Scientist: The target is a universal stress protein from Halobacteria: MTYENVLVTTDGSGGVQDSVTQALEIAERANATVHALYVVDDSVRRRVAAAAWPSDDIRVEAENAVASIGGAASRAGLDAETEIREGTPADEILAYVDEHDVDLVVMGTHGRTGPERAVLGSTTERVLRRADVPVLVVRATEHPA

The starting minibinder is: SSELERKAEELIKEIKERIGDPVEVEVDAEKLMITIVKYEGGNVVDVLLIANISPKKILNLIKLVIESGGNLDDEFRKKFLDIIKQ

Co-folded model of the target and the binder:
Amino acid sequence: MTYENVLVTTDGSGGVQDSVTQALEIAERANATVHALYVVDDSVRRRVAAAAWPSDDIRVEAENAVASIGGAASRAGLDAETEIREGTPADEILAYVDEHDVDLVVMGTHGRTGPERAVLGSTTERVLRRADVPVLVVRATEHPA
Amino acid sequence: SSELERKAEELIKEIKERIGDPVEVEVDAEKLMITIVKYEGGNVVDVLLIANISPKKILNLIKLVIESGGNLDDEFRKKFLDIIKQ
């Protein structure tokens, strides 16, 4: 069996470049469709309302992030689908997987100061725990161990 | 649960005996997950983790670590992708 629909998730941070590179390499070898998903995290916005990011700036960031991945996929000769959702990131990622028949999820780690062995963000851990499809997690380039 | 765990433990023991500290491999049989961590100077410099793949793929990935001598270079990564693609 080979992969047909590869999902890479992004939060617009610079820490997702390795996961994008990995997802594109897998999709190219399999001639798969690349799915790029940005989830706007409502809980973060609610917690920092006084310093709240303007809605338009967040939308532009999300659009730029998924368009960058879609452009890279197109330059590699691959079909690409891009989407922006709002909600709880892990929930929206898992819903996307079911809705689009995703057969591989590619995610980066979220770096933490502290544990030197492995650093996983809460979204990544929740997806790993709940997903029924393969989930590949790669080290973020901006987060040295 | 027990057969994947038992076979993985045998192969991971071989890694510790033949390769030593520059690479660690862990298997979570409930999530069908393998984690491969590369160290340099006591610091984590690379992590490859994949979950929800068959036990056969997990065992083949452990064998790949042994074959590579713990080297996670471009050749290793190509073979890694070939195994998970199957």

Colleague: All structures and binding effects here are computed from modelled interfaces rather than measured.

Scientist: What is the verdict on N52D in the binder?

Colleague: Strongly detrimental, by prediction. In a binder loop, N52 packs against target V133 and hydrogen-bonds to the backbone of target A131 and V133. With aspartate, no reliable binding arrangement emerges. Asparagine's side chain can donate hydrogen bonds to backbone carbonyls and aspartate's cannot, which may explain the loss. The starting design remains the template, the best so far, on which each candidate is built.

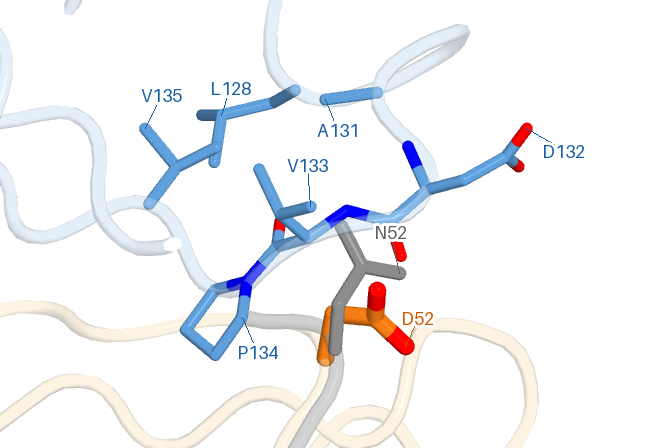
N52D near target A131 and V133, with the old side chain gray, the new one orange and target residues blue. The close-ups each come from a single predicted structure, whose polar contacts are dashed; some don't hold up in repeat predictions, and the text doesn't count them.

Scientist: Would Y39D hurt the binder's grip on the target?

Colleague: Yes, predicted binding is far weaker, and the candidate has no dependable placement. Y39, on the binder's second strand, has no consistent target contact, so contacts don't explain this. Perhaps the ring supports the binder's own fold.

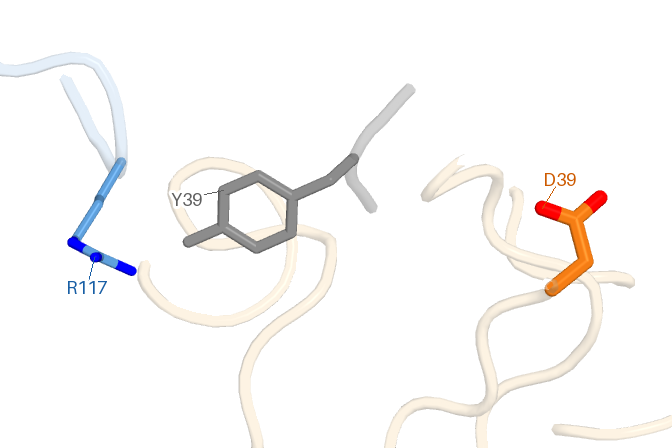
Y39D laid onto the template's pose, with target R117.

Scientist: Does E24F improve recognition of the target?

Colleague: No, predicted recognition is essentially unaffected. E24, on the binder's first strand, makes no lasting contact in the template, and phenylalanine only grazes target P115 and E116, apparently too lightly to matter. The template keeps glutamate.

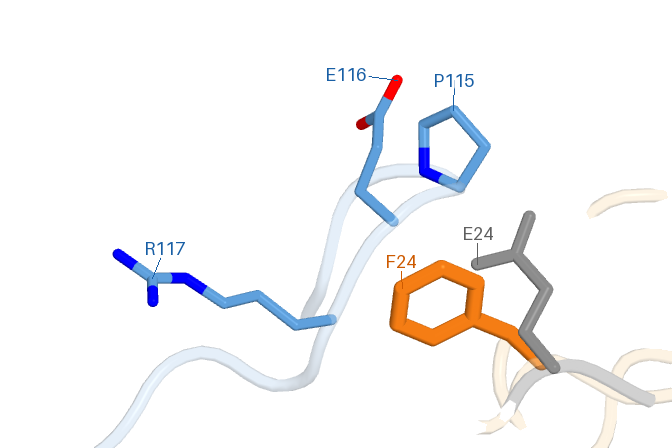
E24F with target P115, E116 and R117.

Scientist: If N43K went into the binder, would the complex be more or less stable?

Colleague: About equally stable, as modelled, so it isn't kept. Neither residue at this third-strand position holds on to the target. Elsewhere, binder E26 gains a salt bridge with target R117, and binder V44 gains packing and a backbone hydrogen bond with target R139, without any net benefit.

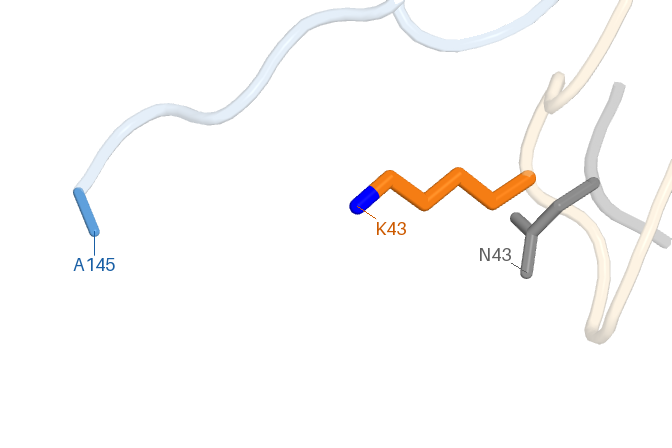
N43K with target A145.

Scientist: Where does the A51W candidate land relative to the template?

Colleague: Far below it in predicted binding, with no convincing docked position. A51, on the binder's third strand, pairs backbone to backbone with target V135. Tryptophan could make the same hydrogen bond in principle, but its bulk probably keeps the strands from coming together.

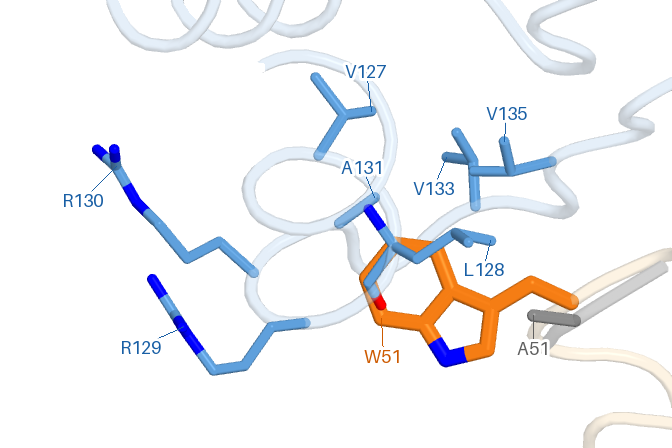
A51W laid onto the template's pose, with target L128, A131 and V135.

Scientist: And the verdict on F80D?

Colleague: Highly detrimental in the predictions. F80, on the binder's third helix, rests against target L136, whereas the aspartate candidate finds no credible fit. The likely cost is trading a hydrophobic contact for a charge that is hard to bury beside leucine.

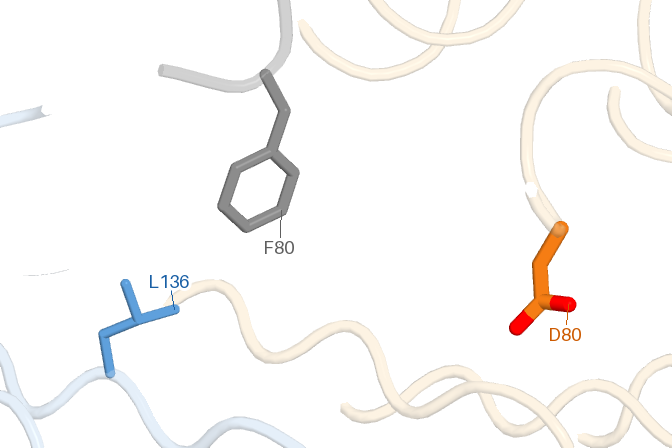
F80D laid onto the template's pose, with target L136.

Scientist: Would A51F loosen the binder's hold?

Colleague: Yes, binding is expected to weaken greatly. The template's backbone pairing with target V135 gives way to an uncertain complex. Phenylalanine is smaller than tryptophan yet fares similarly, suggesting that this position has no room for an aromatic ring.

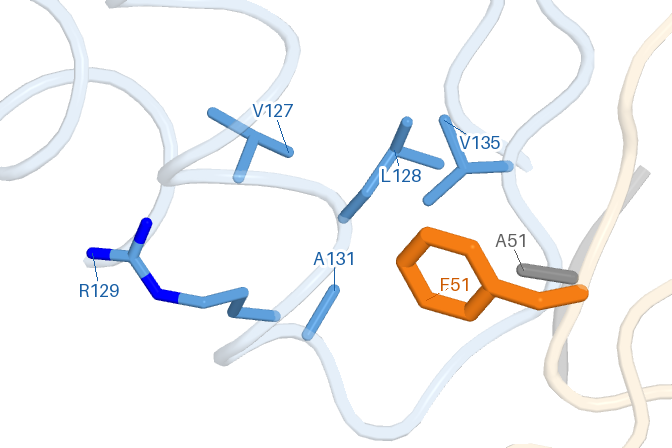
A51F with target L128, A131 and V135.

Scientist: Does K31D confer better recognition?

Colleague: No, computed recognition worsens. From a binder loop, K31 hydrogen-bonds to the backbone of target L128 and R129 and lies against R129. Aspartate loses these contacts and merely brushes target R117. It is shorter than lysine and negatively charged, so it is probably a poor partner for those backbone carbonyls.

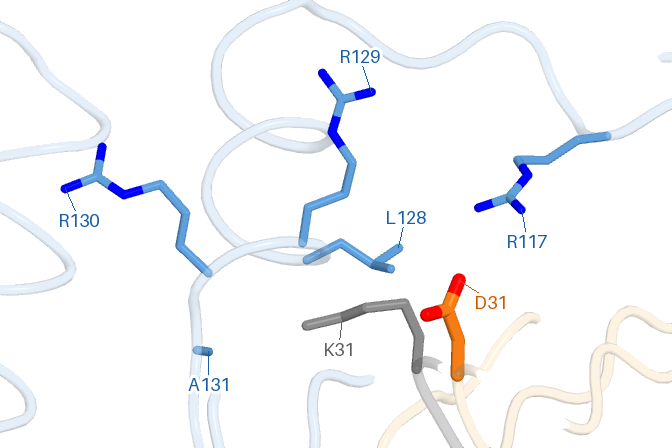
K31D with target R117, L128 and R129.

Scientist: With K85R in the binder, would the complex be more or less stable?

Colleague: Its predicted stability is about the same, and lysine stays. On the binder's third helix, K85 lightly touches target M1, T2, Y3 and R29. Arginine packs against target Y3 but brings its positive charge close to target R29, so gain and repulsion may cancel.

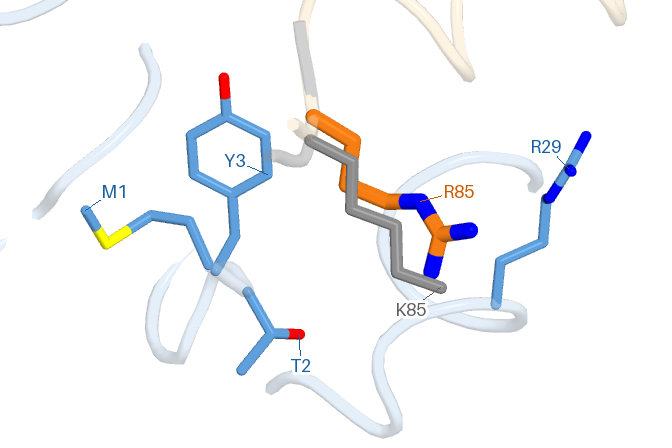
K85R with target M1, T2, Y3 and R29.

Scientist: Where does K31S stand against the template?

Colleague: Below it in modelled binding. Serine keeps none of lysine's contacts with target L128 and R129, and the binder shifts its position on the target. Its hydroxyl can donate a hydrogen bond, but probably cannot reach far enough. Since a neutral residue also does worse here, negative charge is unlikely to be the whole explanation for K31D.

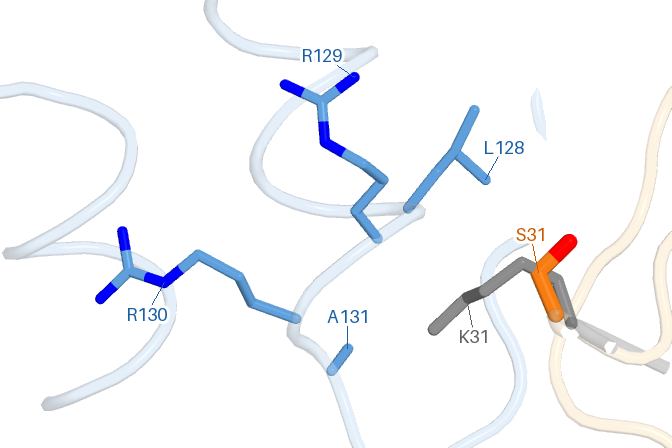
K31S with target L128, R129, R130 and A131.

Scientist: What is the verdict on L48F?

Colleague: Neutral, by prediction, so the template retains leucine. L48, on the binder's third strand, only skims target V137 and V138, and phenylalanine makes no persistent contact, so the larger ring seems to add nothing. A salt bridge appears between binder R77 and target E25 without lifting the candidate.

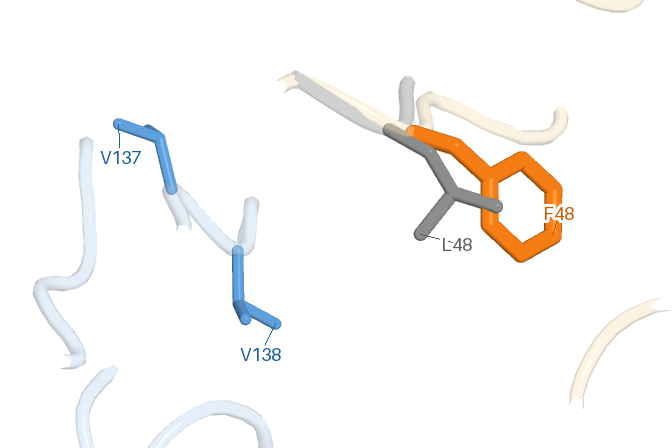
L48F with target V137 and V138.

Scientist: Would I50K hurt the binder's grip?

Colleague: Yes, predicted binding falls sharply. I50, on the binder's third strand, presses against target L136, the same leucine that binder F80 contacts. With lysine there is no trustworthy bound arrangement. A charge of either sign has now fared badly beside this leucine, which suggests that it needs a hydrophobic covering.

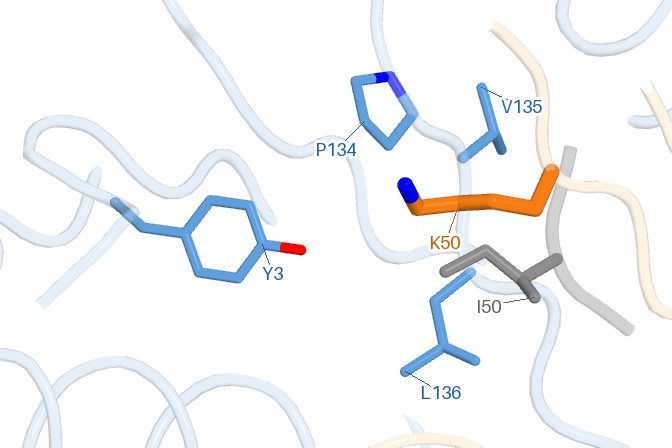
I50K with target Y3, P134, V135 and L136.

Scientist: Does N43S improve recognition?

Colleague: No, modelled recognition is much the same, and the change is left out. Like asparagine, serine forms no regular contact with the target, although binder V44 again picks up a backbone hydrogen bond to target R139. Together with N43K, this suggests that the side chain at binder position 43 matters little.

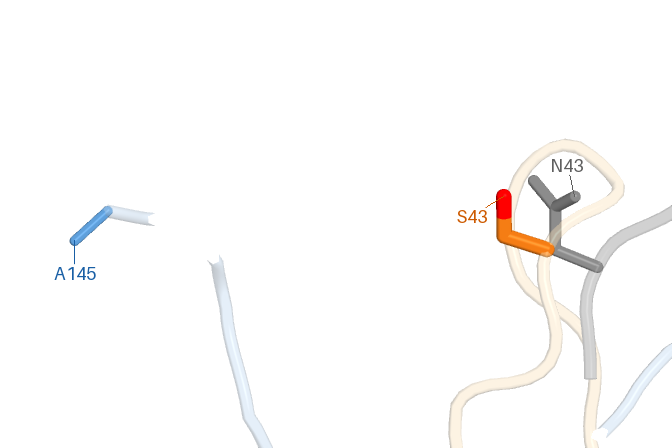
N43S with target A145.

Scientist: If the binder carried E24V, would the complex gain or lose stability?

Colleague: Neither; it is expected to be about equally stable, and the template is unchanged. Neither glutamate nor valine engages the target consistently here, while binder L49 gains packing against target L120. In this template, binder position 24 seems to accept acidic, aromatic and branched side chains alike.

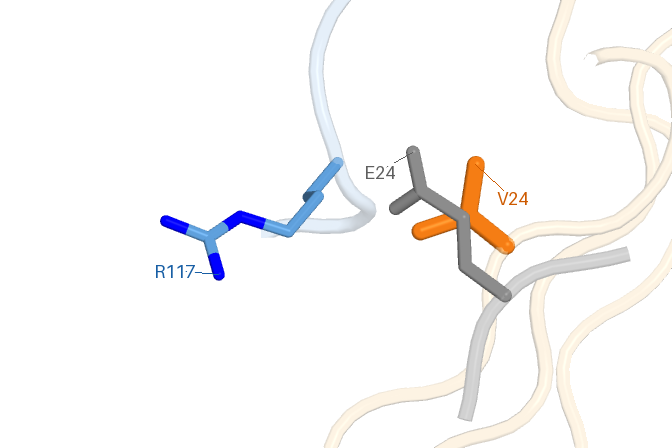
E24V with target R117.

Scientist: Where does K31W land relative to the template?

Colleague: Below it, according to the predictions. Tryptophan still leans on target R129, but loses lysine's hydrogen bonds to the backbone of target L128 and R129. All three replacements lose those bonds and do worse, so packing alone probably cannot substitute for an amino group on a long, flexible side chain.

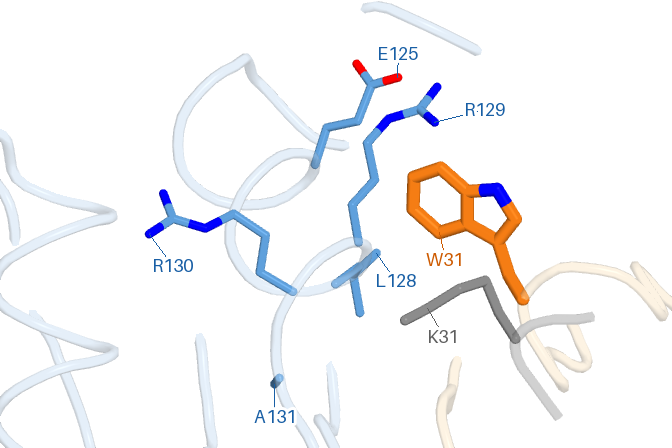
K31W with target E125, L128 and R129.

Scientist: And the verdict on L81A?

Colleague: Strongly beneficial in predicted binding, and this candidate becomes the template. On the binder's third helix, L81 sits against E25 and I26 of a target helix. Alanine keeps both contacts and adds target R29. Nearby, binder R77 gains packing and a backbone hydrogen bond with target Q22, and binder K78 meets target E25. A smaller side chain making more contact suggests that leucine holds the helices apart, while a methyl group lets them settle together.

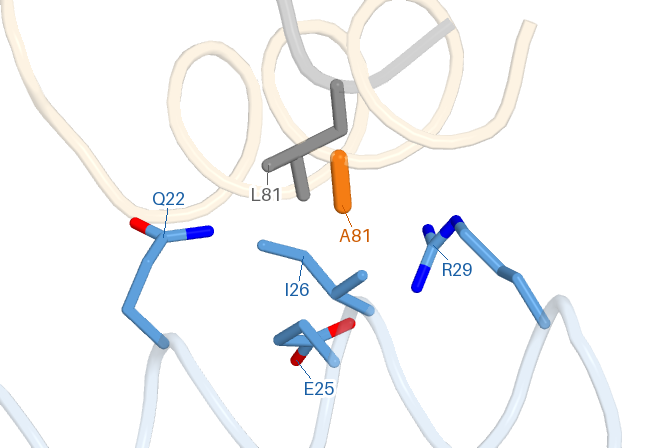
L81A with target Q22, E25, I26 and R29.

Scientist: Would N52Y weaken this template's hold on the target?

Colleague: No, binding is predicted to hold steady, though the change isn't adopted. Asparagine's hydrogen bonds to the backbone of target A131 and V133 give way to a bond with the backbone of target L128, and tyrosine packs against target L128, A131 and V133. Binder D46 also gains a hydrogen bond to target T141. Unlike aspartate, tyrosine has a side-chain donor, which may be why it is tolerated, although the two changes are made on different templates.

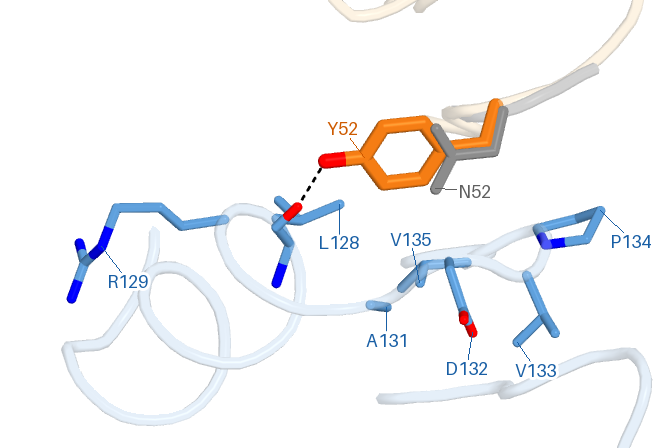
N52Y with target L128, A131 and V133.

Scientist: Does L49E confer improved recognition?

Colleague: No, predicted recognition worsens, so leucine stays. L49, on the binder's third strand, nestles against target L128 and V137 and pairs with the backbone of V137. Glutamate preserves the backbone hydrogen bond but loses the packing. This suggests that the hydrophobic side chain contributes something beyond the strand pairing itself.

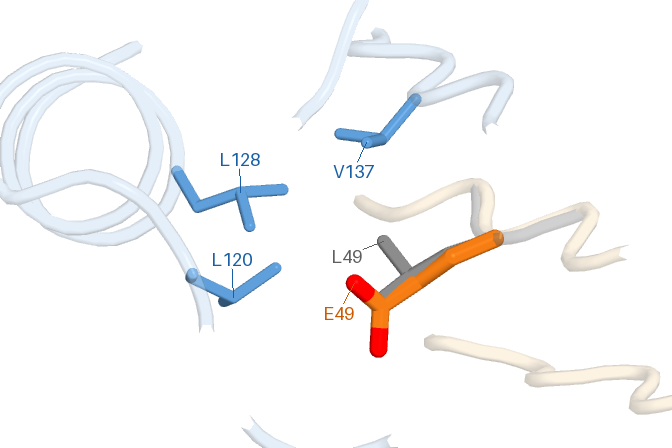
L49E with target L120, L128 and V137.

Scientist: If D46K went into the binder, would the complex be more or less stable?

Colleague: More stable, as computed, and the change joins L81A in the template. D46, on the binder's third strand, lies close to another negative charge, target D18. Lysine only grazes target R139 and A140, so relief of repulsion is a likelier explanation than any new bond of its own. Elsewhere, binder R77 gains packing with target T21 and E25 and a salt bridge to E25, while binder K78 loses its contact with that glutamate. Those adjustments may contribute too.

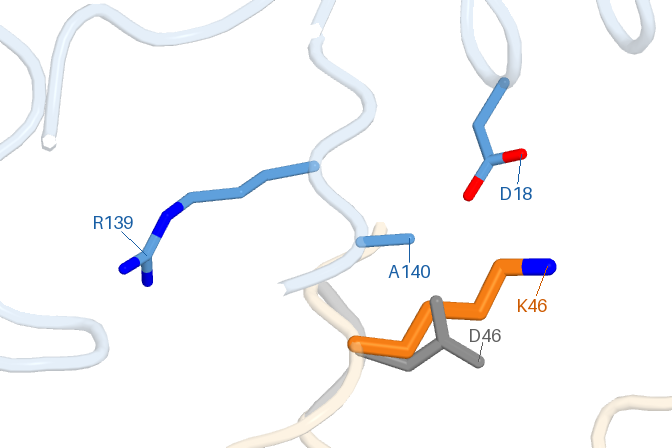
D46K with target D18, R139 and A140.

Scientist: Which design is best overall?

Colleague: The one carrying L81A and D46K. It is predicted to bind far better than the starting design, and its interface is modelled with confidence. Its sequence is: SSELERKAEELIKEIKERIGDPVEVEVDAEKLMITIVKYEGGNVVKVLLIANISPKKILNLIKLVIESGGNLDDEFRKKFADIIKQ

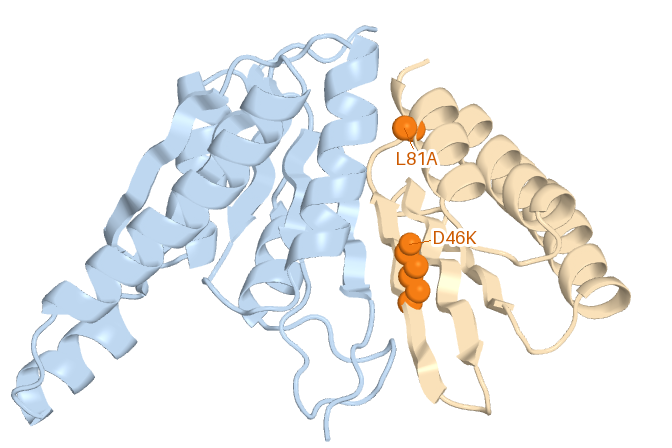
The whole final complex, with the target pale blue, the binder pale orange and the changed side chains K46 and A81 as orange spheres.

Scientist: So what does this target want from a binder?

Colleague: The predictions favor a strand that pairs with the target's backbone, supported by a closely fitting helix. In the final design, binder V45, V47, L49 and A51 pair with target T141, R139, V137 and V135, respectively. Binder position 51 does best small. Hydrophobic side chains suit binder position 49, against target L120, L128 and V137, and binder positions 50 and 80, against target L136. Binder position 52 appears to need a hydrogen-bond donor, with asparagine or tyrosine serving.

On the helix, the predictions favor alanine over leucine at binder position 81, flanked by salt bridges from binder R77 to target E25 and from binder D82 to target R29. They prefer lysine to aspartate at binder position 46. They also favor keeping binder K31 and Y39, though neither is among the final design's main contacts. Binder positions 24, 43, 48 and 85 tolerate the changes tried. What they disfavor is charge on the hydrophobic contacts, bulk where strands or helices meet closely, and an acidic side chain near target D18 or facing backbone carbonyls.